A minibinder for the acetolactate synthase small subunit

The target was the small, regulatory subunit of acetolactate synthase from Sporomusaceae, or possibly one domain of it. The site combined a loop bearing a phenylalanine with neighbouring helices and strands rich in charged side chains.

Target sequence: MKHKVSILLERQDDSLVRLTGLLYRKGYVIESLSSGPTEEQGRIRVTAVISGIQKTPRLLMSQVAKLFDVISVDVWEDNSSVQTN

Starting binder, 93 residues: MSDDEKLDYAISIFEKEKDDPDIDKRYLEFLEALKDLRSGKKLSSRQRELARRFERNIVSAARSGKPIESEIGKFFIKNSAILAVLKARIEKQ

Modelled complex:
């Protein structure tokens, strides 16, 4: 199952590396990832599609939320699987 | 509840989380900053920077109205008076 995730981060030199390192260590596969500025200076938004065996959106959110520089996490199932709707 | 009691309460919340093997070490560093504030020690420049980032992040999370998944975040959003005590103590140093 794939999840679409949007993460608001405080911009530090290592924020993205620490986020992606966490995802890797927890057994997630990053299918795609993009990051960009937000309206709030000093903050970036990371949008990713990720997959992981035996992982739930709630578990993903709680794991990512433990990072000091993560401000918010939104997770939902990737509905691009239109043929299953 | 006195300002010192508010700091003690905040410290107790961080103490509950310190044994989590996945905790970001920056939270452990901030716990030490809370203890230094409580004991009257002057915070280092790095400790003040962590506190400033933490405050900014909590304020932003509270204004978003979105569910907060972190136990520390939930605590400070619910207990905004404690965040104000932290800010005031740091500013007085």
């Amino acid at each position: 199952m794939k999840h679409k995730v949007s993460i608001l981060l405080e911009r530090q030199d290592d924020s993205l590396v620490r986020l992606t390192g966490l995802l890797y260590r927890k057994g997630y596969v990053i299918e795609s990832l993009s990051s960009g500025p937000t309206e709030e200076q000093g903050r970036i938004r990371v949008t990713a599609v990720i997959s992981g065996i035996q992982k739930t959106p709630r578990l993903l959110m709680s794991q990512v939320a433990k990072l000091f520089d993560v401000i918010s996490v939104d997770v939902w199932e990737d509905n691009s699987s239109v043929q299953t709707n | 509840m006195s300002d010192d009691e508010k700091l003690d309460y905040a410290i107790s919340i961080f103490e509950k989380e310190k044994d989590d093997p996945d905790i970001d070490k920056r939270y452990l560093e901030f716990l030490e900053a809370l203890k230094d504030l409580r004991s009257g020690k002057k915070l280092s420049s790095r400790q003040r920077e962590l506190a400033r980032r933490f405050e900014r992040n909590i304020v932003s999370a509270a204004r978003s109205g979105k569910p907060i998944e972190s136990e520390i975040g939930k605590f400070f959003i619910k207990n905004s008076a404690i965040l104000a005590v932290l800010k005031a103590r740091i500013e007085k140093q």

All structures and outcomes here were computed, and none was measured at the bench. In the starting model, binder residues D24, R26, Y27, L50, R53 and F54 gathered around target F68, with salt bridges nearby. Each candidate was made from, and compared with, the best design so far, which I call the parent sequence.

The first candidate carried N57I, in the binder's third helix, where the asparagine hydrogen-bonded to target R43 and the F68 backbone and touched I71. Predicted affinity increased, and this became the parent sequence. The isoleucine lay against target E10, F68, D69 and I71, suggesting that broader packing was worth more here than the hydrogen bonds it replaced.

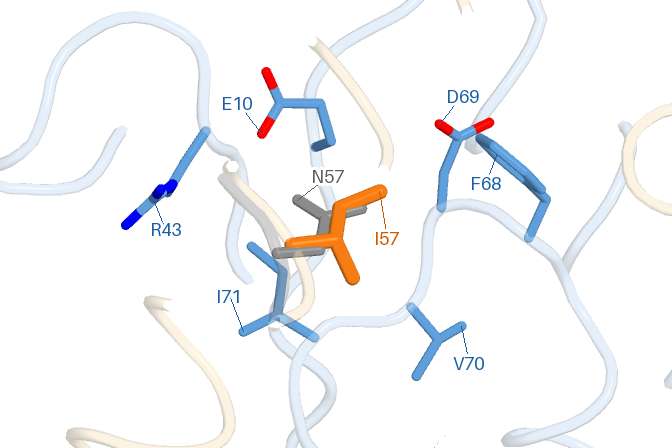
Binder N57I near target E10, R43, F68 and I71, with the old side chain gray, the new one orange and target residues blue. These views use one predicted model apiece and draw its polar contacts as dashes; the text goes by what most predictions agree on, which may be fewer bonds.

Next came I57N with the loop mutation E69N. Binder I57 sat against the target's F68 loop, while binder E69 paired with target R58 and touched M61 and S62. The variant was predicted to associate far less readily. N57 kept only target I71, and N69 moved to target A65 and the V73 backbone. Lost packing and the lost salt bridge could both have contributed.

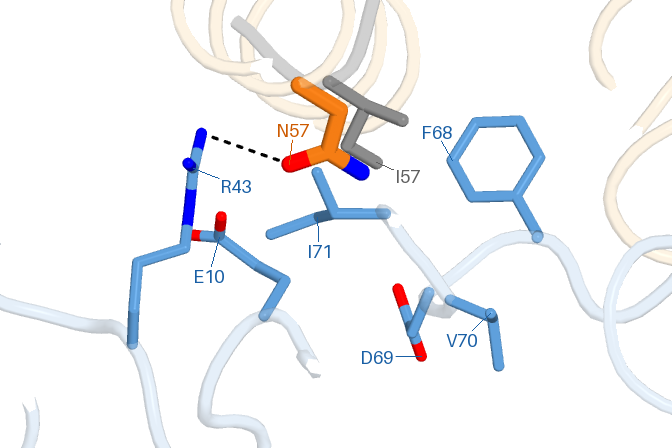
Binder I57N beside target E10, F68, D69 and I71.

D22P and E69D altered two binder loop residues that formed salt bridges with target K26 and R58, respectively. Together they made the binder a much looser partner in the prediction, with no reliable placement on the target. Proline removes a charge and restricts the backbone, and aspartate shortens the acid's reach, so either might have been responsible.

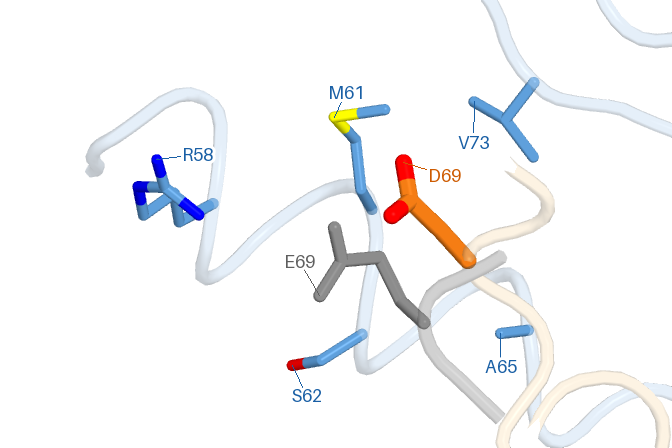
Binder E69D near target R58, M61 and S62.

I57W and E69W put tryptophans where the binder met the target's F68 loop and its R58, M61 and S62 patch. With both, predicted binding weakened sharply. No convincing complex emerged; perhaps one or both rings were too bulky for these surfaces.

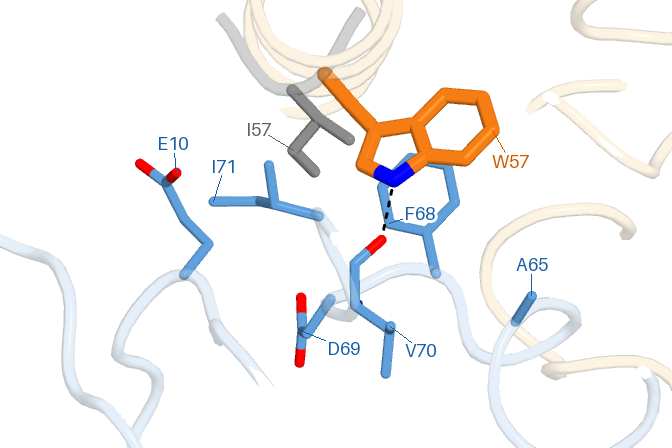
Binder I57W beside target E10, F68 and I71.

F30D replaced a phenylalanine in the binder's second helix that rested against target F68. Computed affinity fell far below that of the parent sequence, and the binding geometry became uncertain. A carboxylate would probably be costly to bury beside that ring, and might also unsettle the binder's fold.

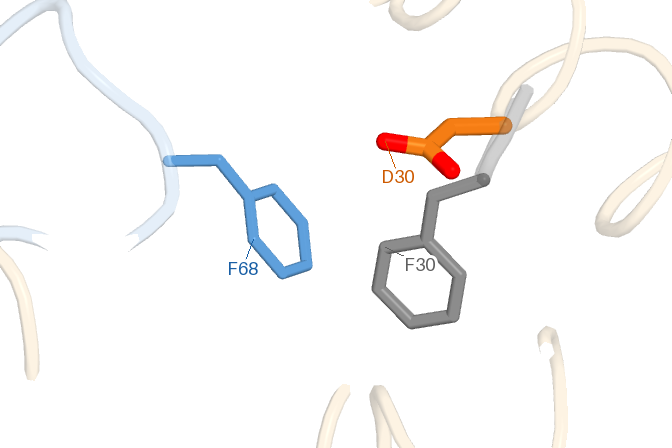
Binder F30D near target F68, overlaid on the parent sequence's pose.

R56P changed a residue in the binder's third helix that formed a salt bridge with target E10. This variant was expected to associate much less readily, and could not be placed with confidence. Proline cannot pair with the acid and lacks the amide hydrogen a helix needs, both plausible costs.

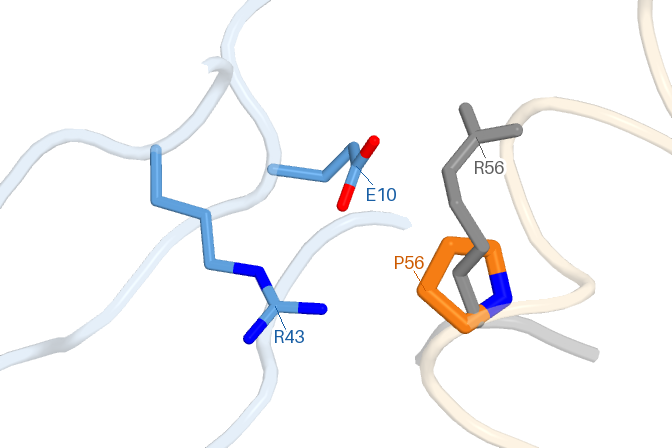
Binder R56P near target E10 and R43, overlaid on the parent sequence's pose.

R26F and L28R came together in the second helix. Binder R26 paired with target D14 and lay against F68 and the similarly charged R18; binder L28 had no persistent target contact. The modelled result was a far looser partner with no settled orientation. Losing the salt bridge or disturbing the binder's own packing may have outweighed any relief from repulsion.

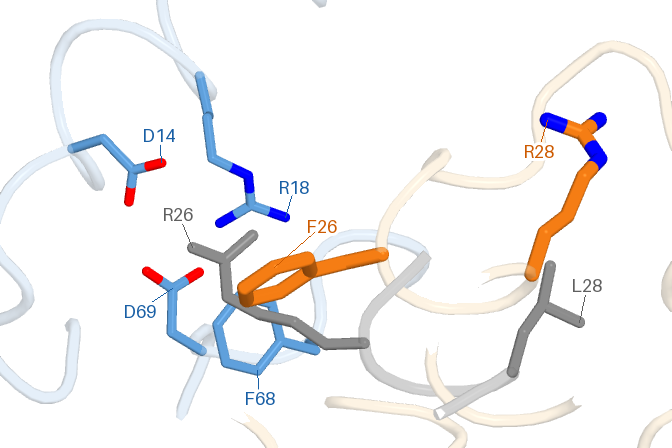
Binder R26F and L28R with target D14, R18, F68 and D69.

R56H substituted histidine for the binder arginine that reached target E10. Predicted binding weakened greatly, leaving no trustworthy contacts to inspect. Histidine is shorter and mostly neutral, so this and the proline result both pointed to a need for a long, positive side chain.

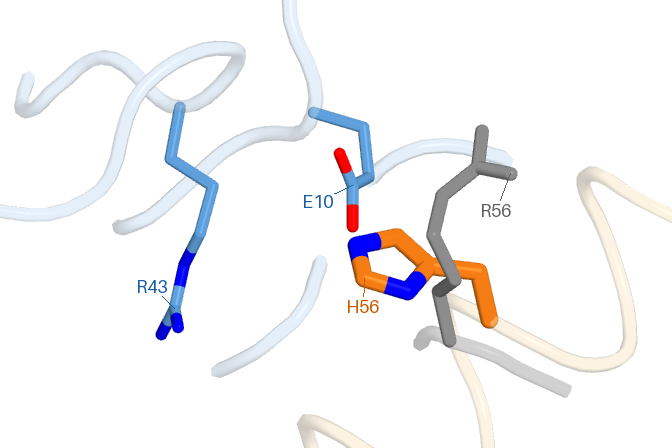
Binder R56H beside target E10 and R43.

D22Y exchanged the binder's loop aspartate, salt-bridged to target K26, for an aromatic residue. Predicted affinity decreased. The tyrosine still leaned on K26 but offered no negative charge, which suggested that contact alone could not replace the ion pair.

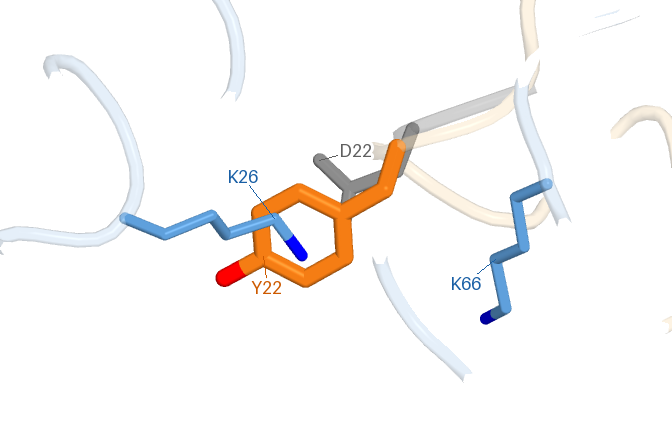
Binder D22Y near target K26 and K66.

Another candidate combined D22N, at that same salt bridge, with Y27V, where a tyrosine in the binder's second helix touched target F68. It was computed to associate far less readily, and no dependable arrangement was found. Neutralizing the loop and shrinking the wall around F68 were both possible causes.

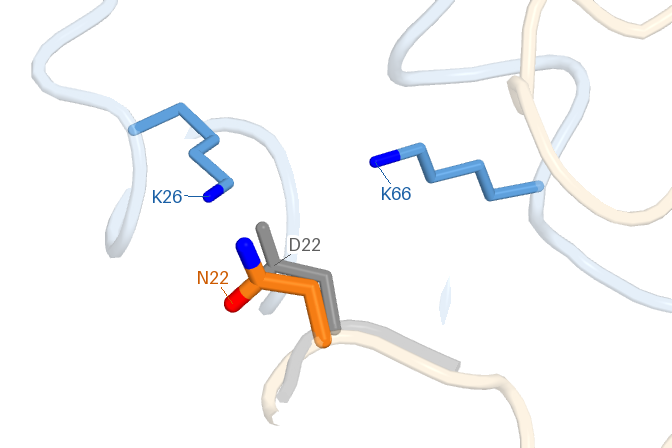
Binder D22N near target K26 and K66, overlaid on the parent sequence's pose.

S60D altered a serine in the binder's third helix that hydrogen-bonded to target R43 and touched I71. The prediction was for a much looser partner, without a well-defined complex. Although an acid might suit R43, it may have been repelled by target E10 or poorly solvated against I71.

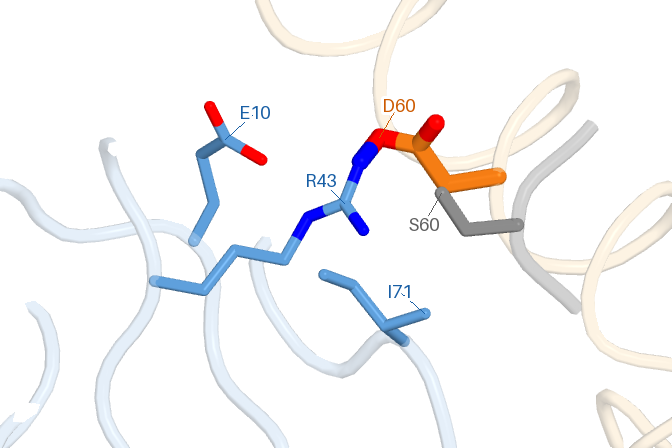
Binder S60D among target E10, R43 and I71.

S70N and G73K were then tried together. Binder S70, in a loop, touched target A65, while G73, in the fourth helix, had no lasting target contact. Predicted binding improved greatly, and both mutations joined N57I in the parent sequence. N70 hydrogen-bonded to the backbone of target A65, and K73 to that of target L67, F68 and V70, also lying against F68. Amide and ammonium groups suit exposed carbonyls, so engaging this stretch of backbone probably helped, though neither mutation was tested alone.

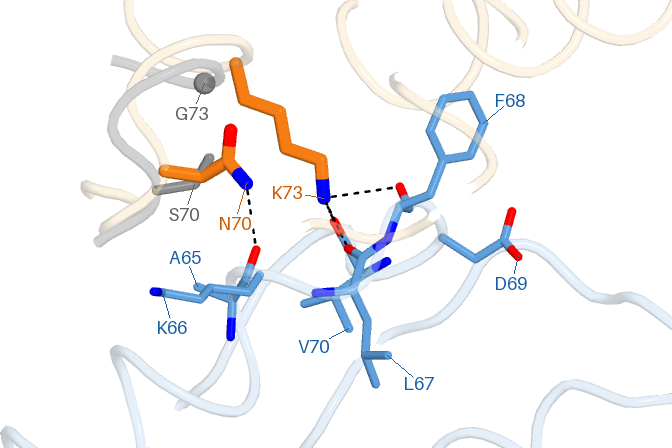
Binder G73K and S70N with target A65, L67, F68 and V70.

I57V and I68V each trimmed a binder isoleucine. I57 now touched target E10, F68 and D69, and loop residue I68 touched target A65 and V70. Computed affinity decreased. V57 picked up target I71 but lost F68, V68 made no sustained contact, and binder N70 lost its hydrogen bond. The valines seemed too short to fill the interface as well.

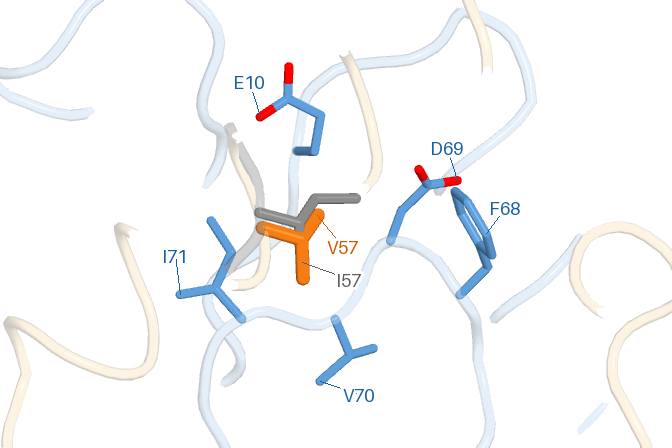
Binder I57V beside target E10, F68, D69 and I71.

L50W enlarged a leucine in the binder's third helix that bordered target F68. The variant was predicted to associate less readily. Tryptophan kept F68 and added target Q12, so the contacts did not explain the decline.

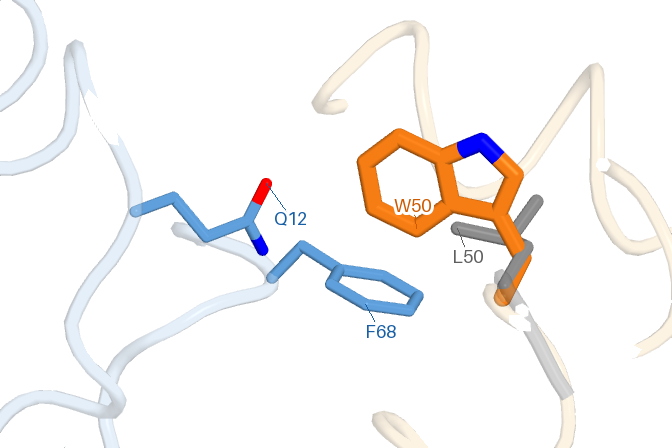
Binder L50W near target Q12 and F68.

F54Y and K73G changed a ring in the binder's third helix that touched target F68, and the lysine bonded to the backbone around it. The pair gave a far looser modelled partner. Y54 still met F68, whereas G73 no longer reached the target. Losing that side chain seemed the likelier cause, but the added hydroxyl could also have been costly.

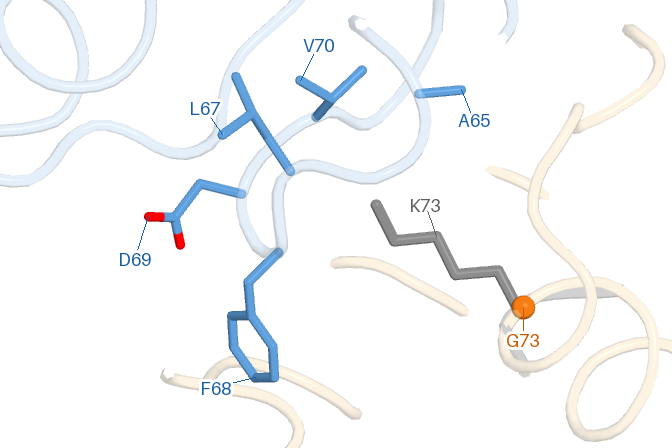
Binder K73G beside target L67, F68 and V70.

K73H altered the same backbone-binding lysine, alongside F75E at a position in the binder's fourth helix with no regular target contact. Predicted binding held about steady, and the parent sequence was kept. H73 only grazed target V70 and I71, and E75 stayed out of contact. The contacts did not account for this tolerance, which cautioned against treating the lysine's hydrogen bonds as indispensable.

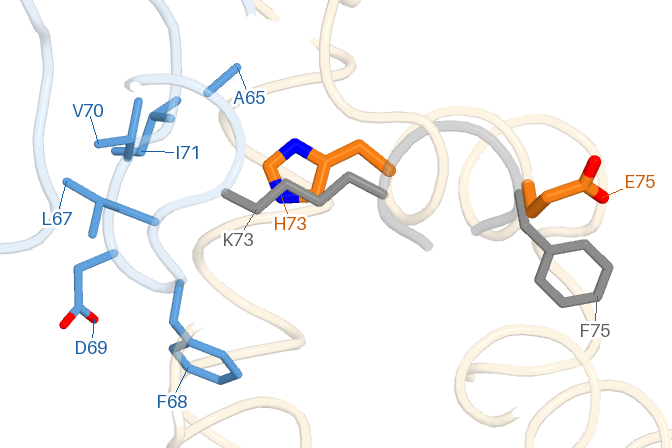
Binder K73H and F75E with target L67, F68, V70 and I71.

I57N, on its own, restored asparagine where the binder's isoleucine met target E10, F68 and D69. Predicted affinity decreased. The asparagine hydrogen-bonded to the backbone of target F68 and V70 and touched I71, but once again these polar contacts appeared to be worth less than nonpolar packing.

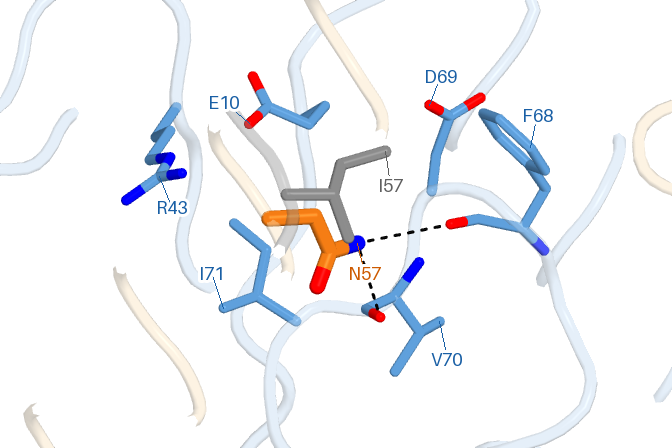
Binder I57N near target E10, F68, V70 and I71.

The best design overall carried N57I, S70N and G73K. It was predicted to bind far better than the starting binder, with a confidently modelled interface.

Final sequence: MSDDEKLDYAISIFEKEKDDPDIDKRYLEFLEALKDLRSGKKLSSRQRELARRFERIIVSAARSGKPIENEIKKFFIKNSAILAVLKARIEKQ

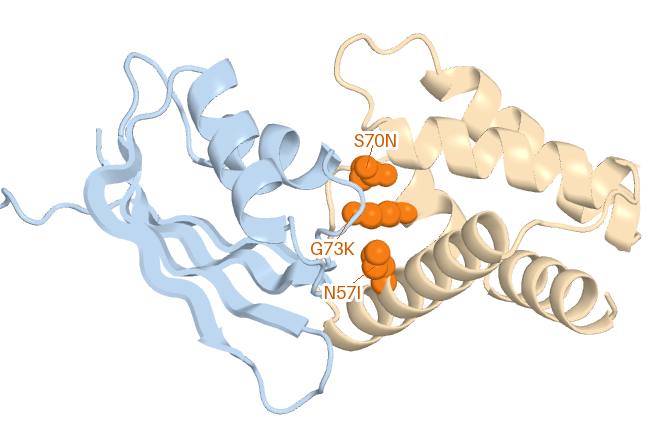
The final complex, with the target pale blue, the binder pale orange and side chains that differ from the start as orange spheres.

The predictions favored a binder that enclosed target F68 with aromatic and aliphatic side chains, supplied by Y27, L50, F54 and I57, with F30 close by. Isoleucine was preferred to asparagine at binder position 57, and isoleucines at 57 and 68 to a pair of valines. Binder N70 and K73 were favored together, as hydrogen-bond donors reaching the target backbone between A65 and V70, although histidine at 73 was tolerated alongside F75E.

Around that centre, the predictions favored an acid at binder position 22 for target K26, arginine at 56 for target E10, and a small, neutral serine at 60 for target R43. They argued against aspartate at binder positions 30 and 60, proline or histidine at 56, tyrosine at 22 and tryptophan at 50. Binder R26 and E69 also seemed best kept, though they were only ever changed in combination with other mutations.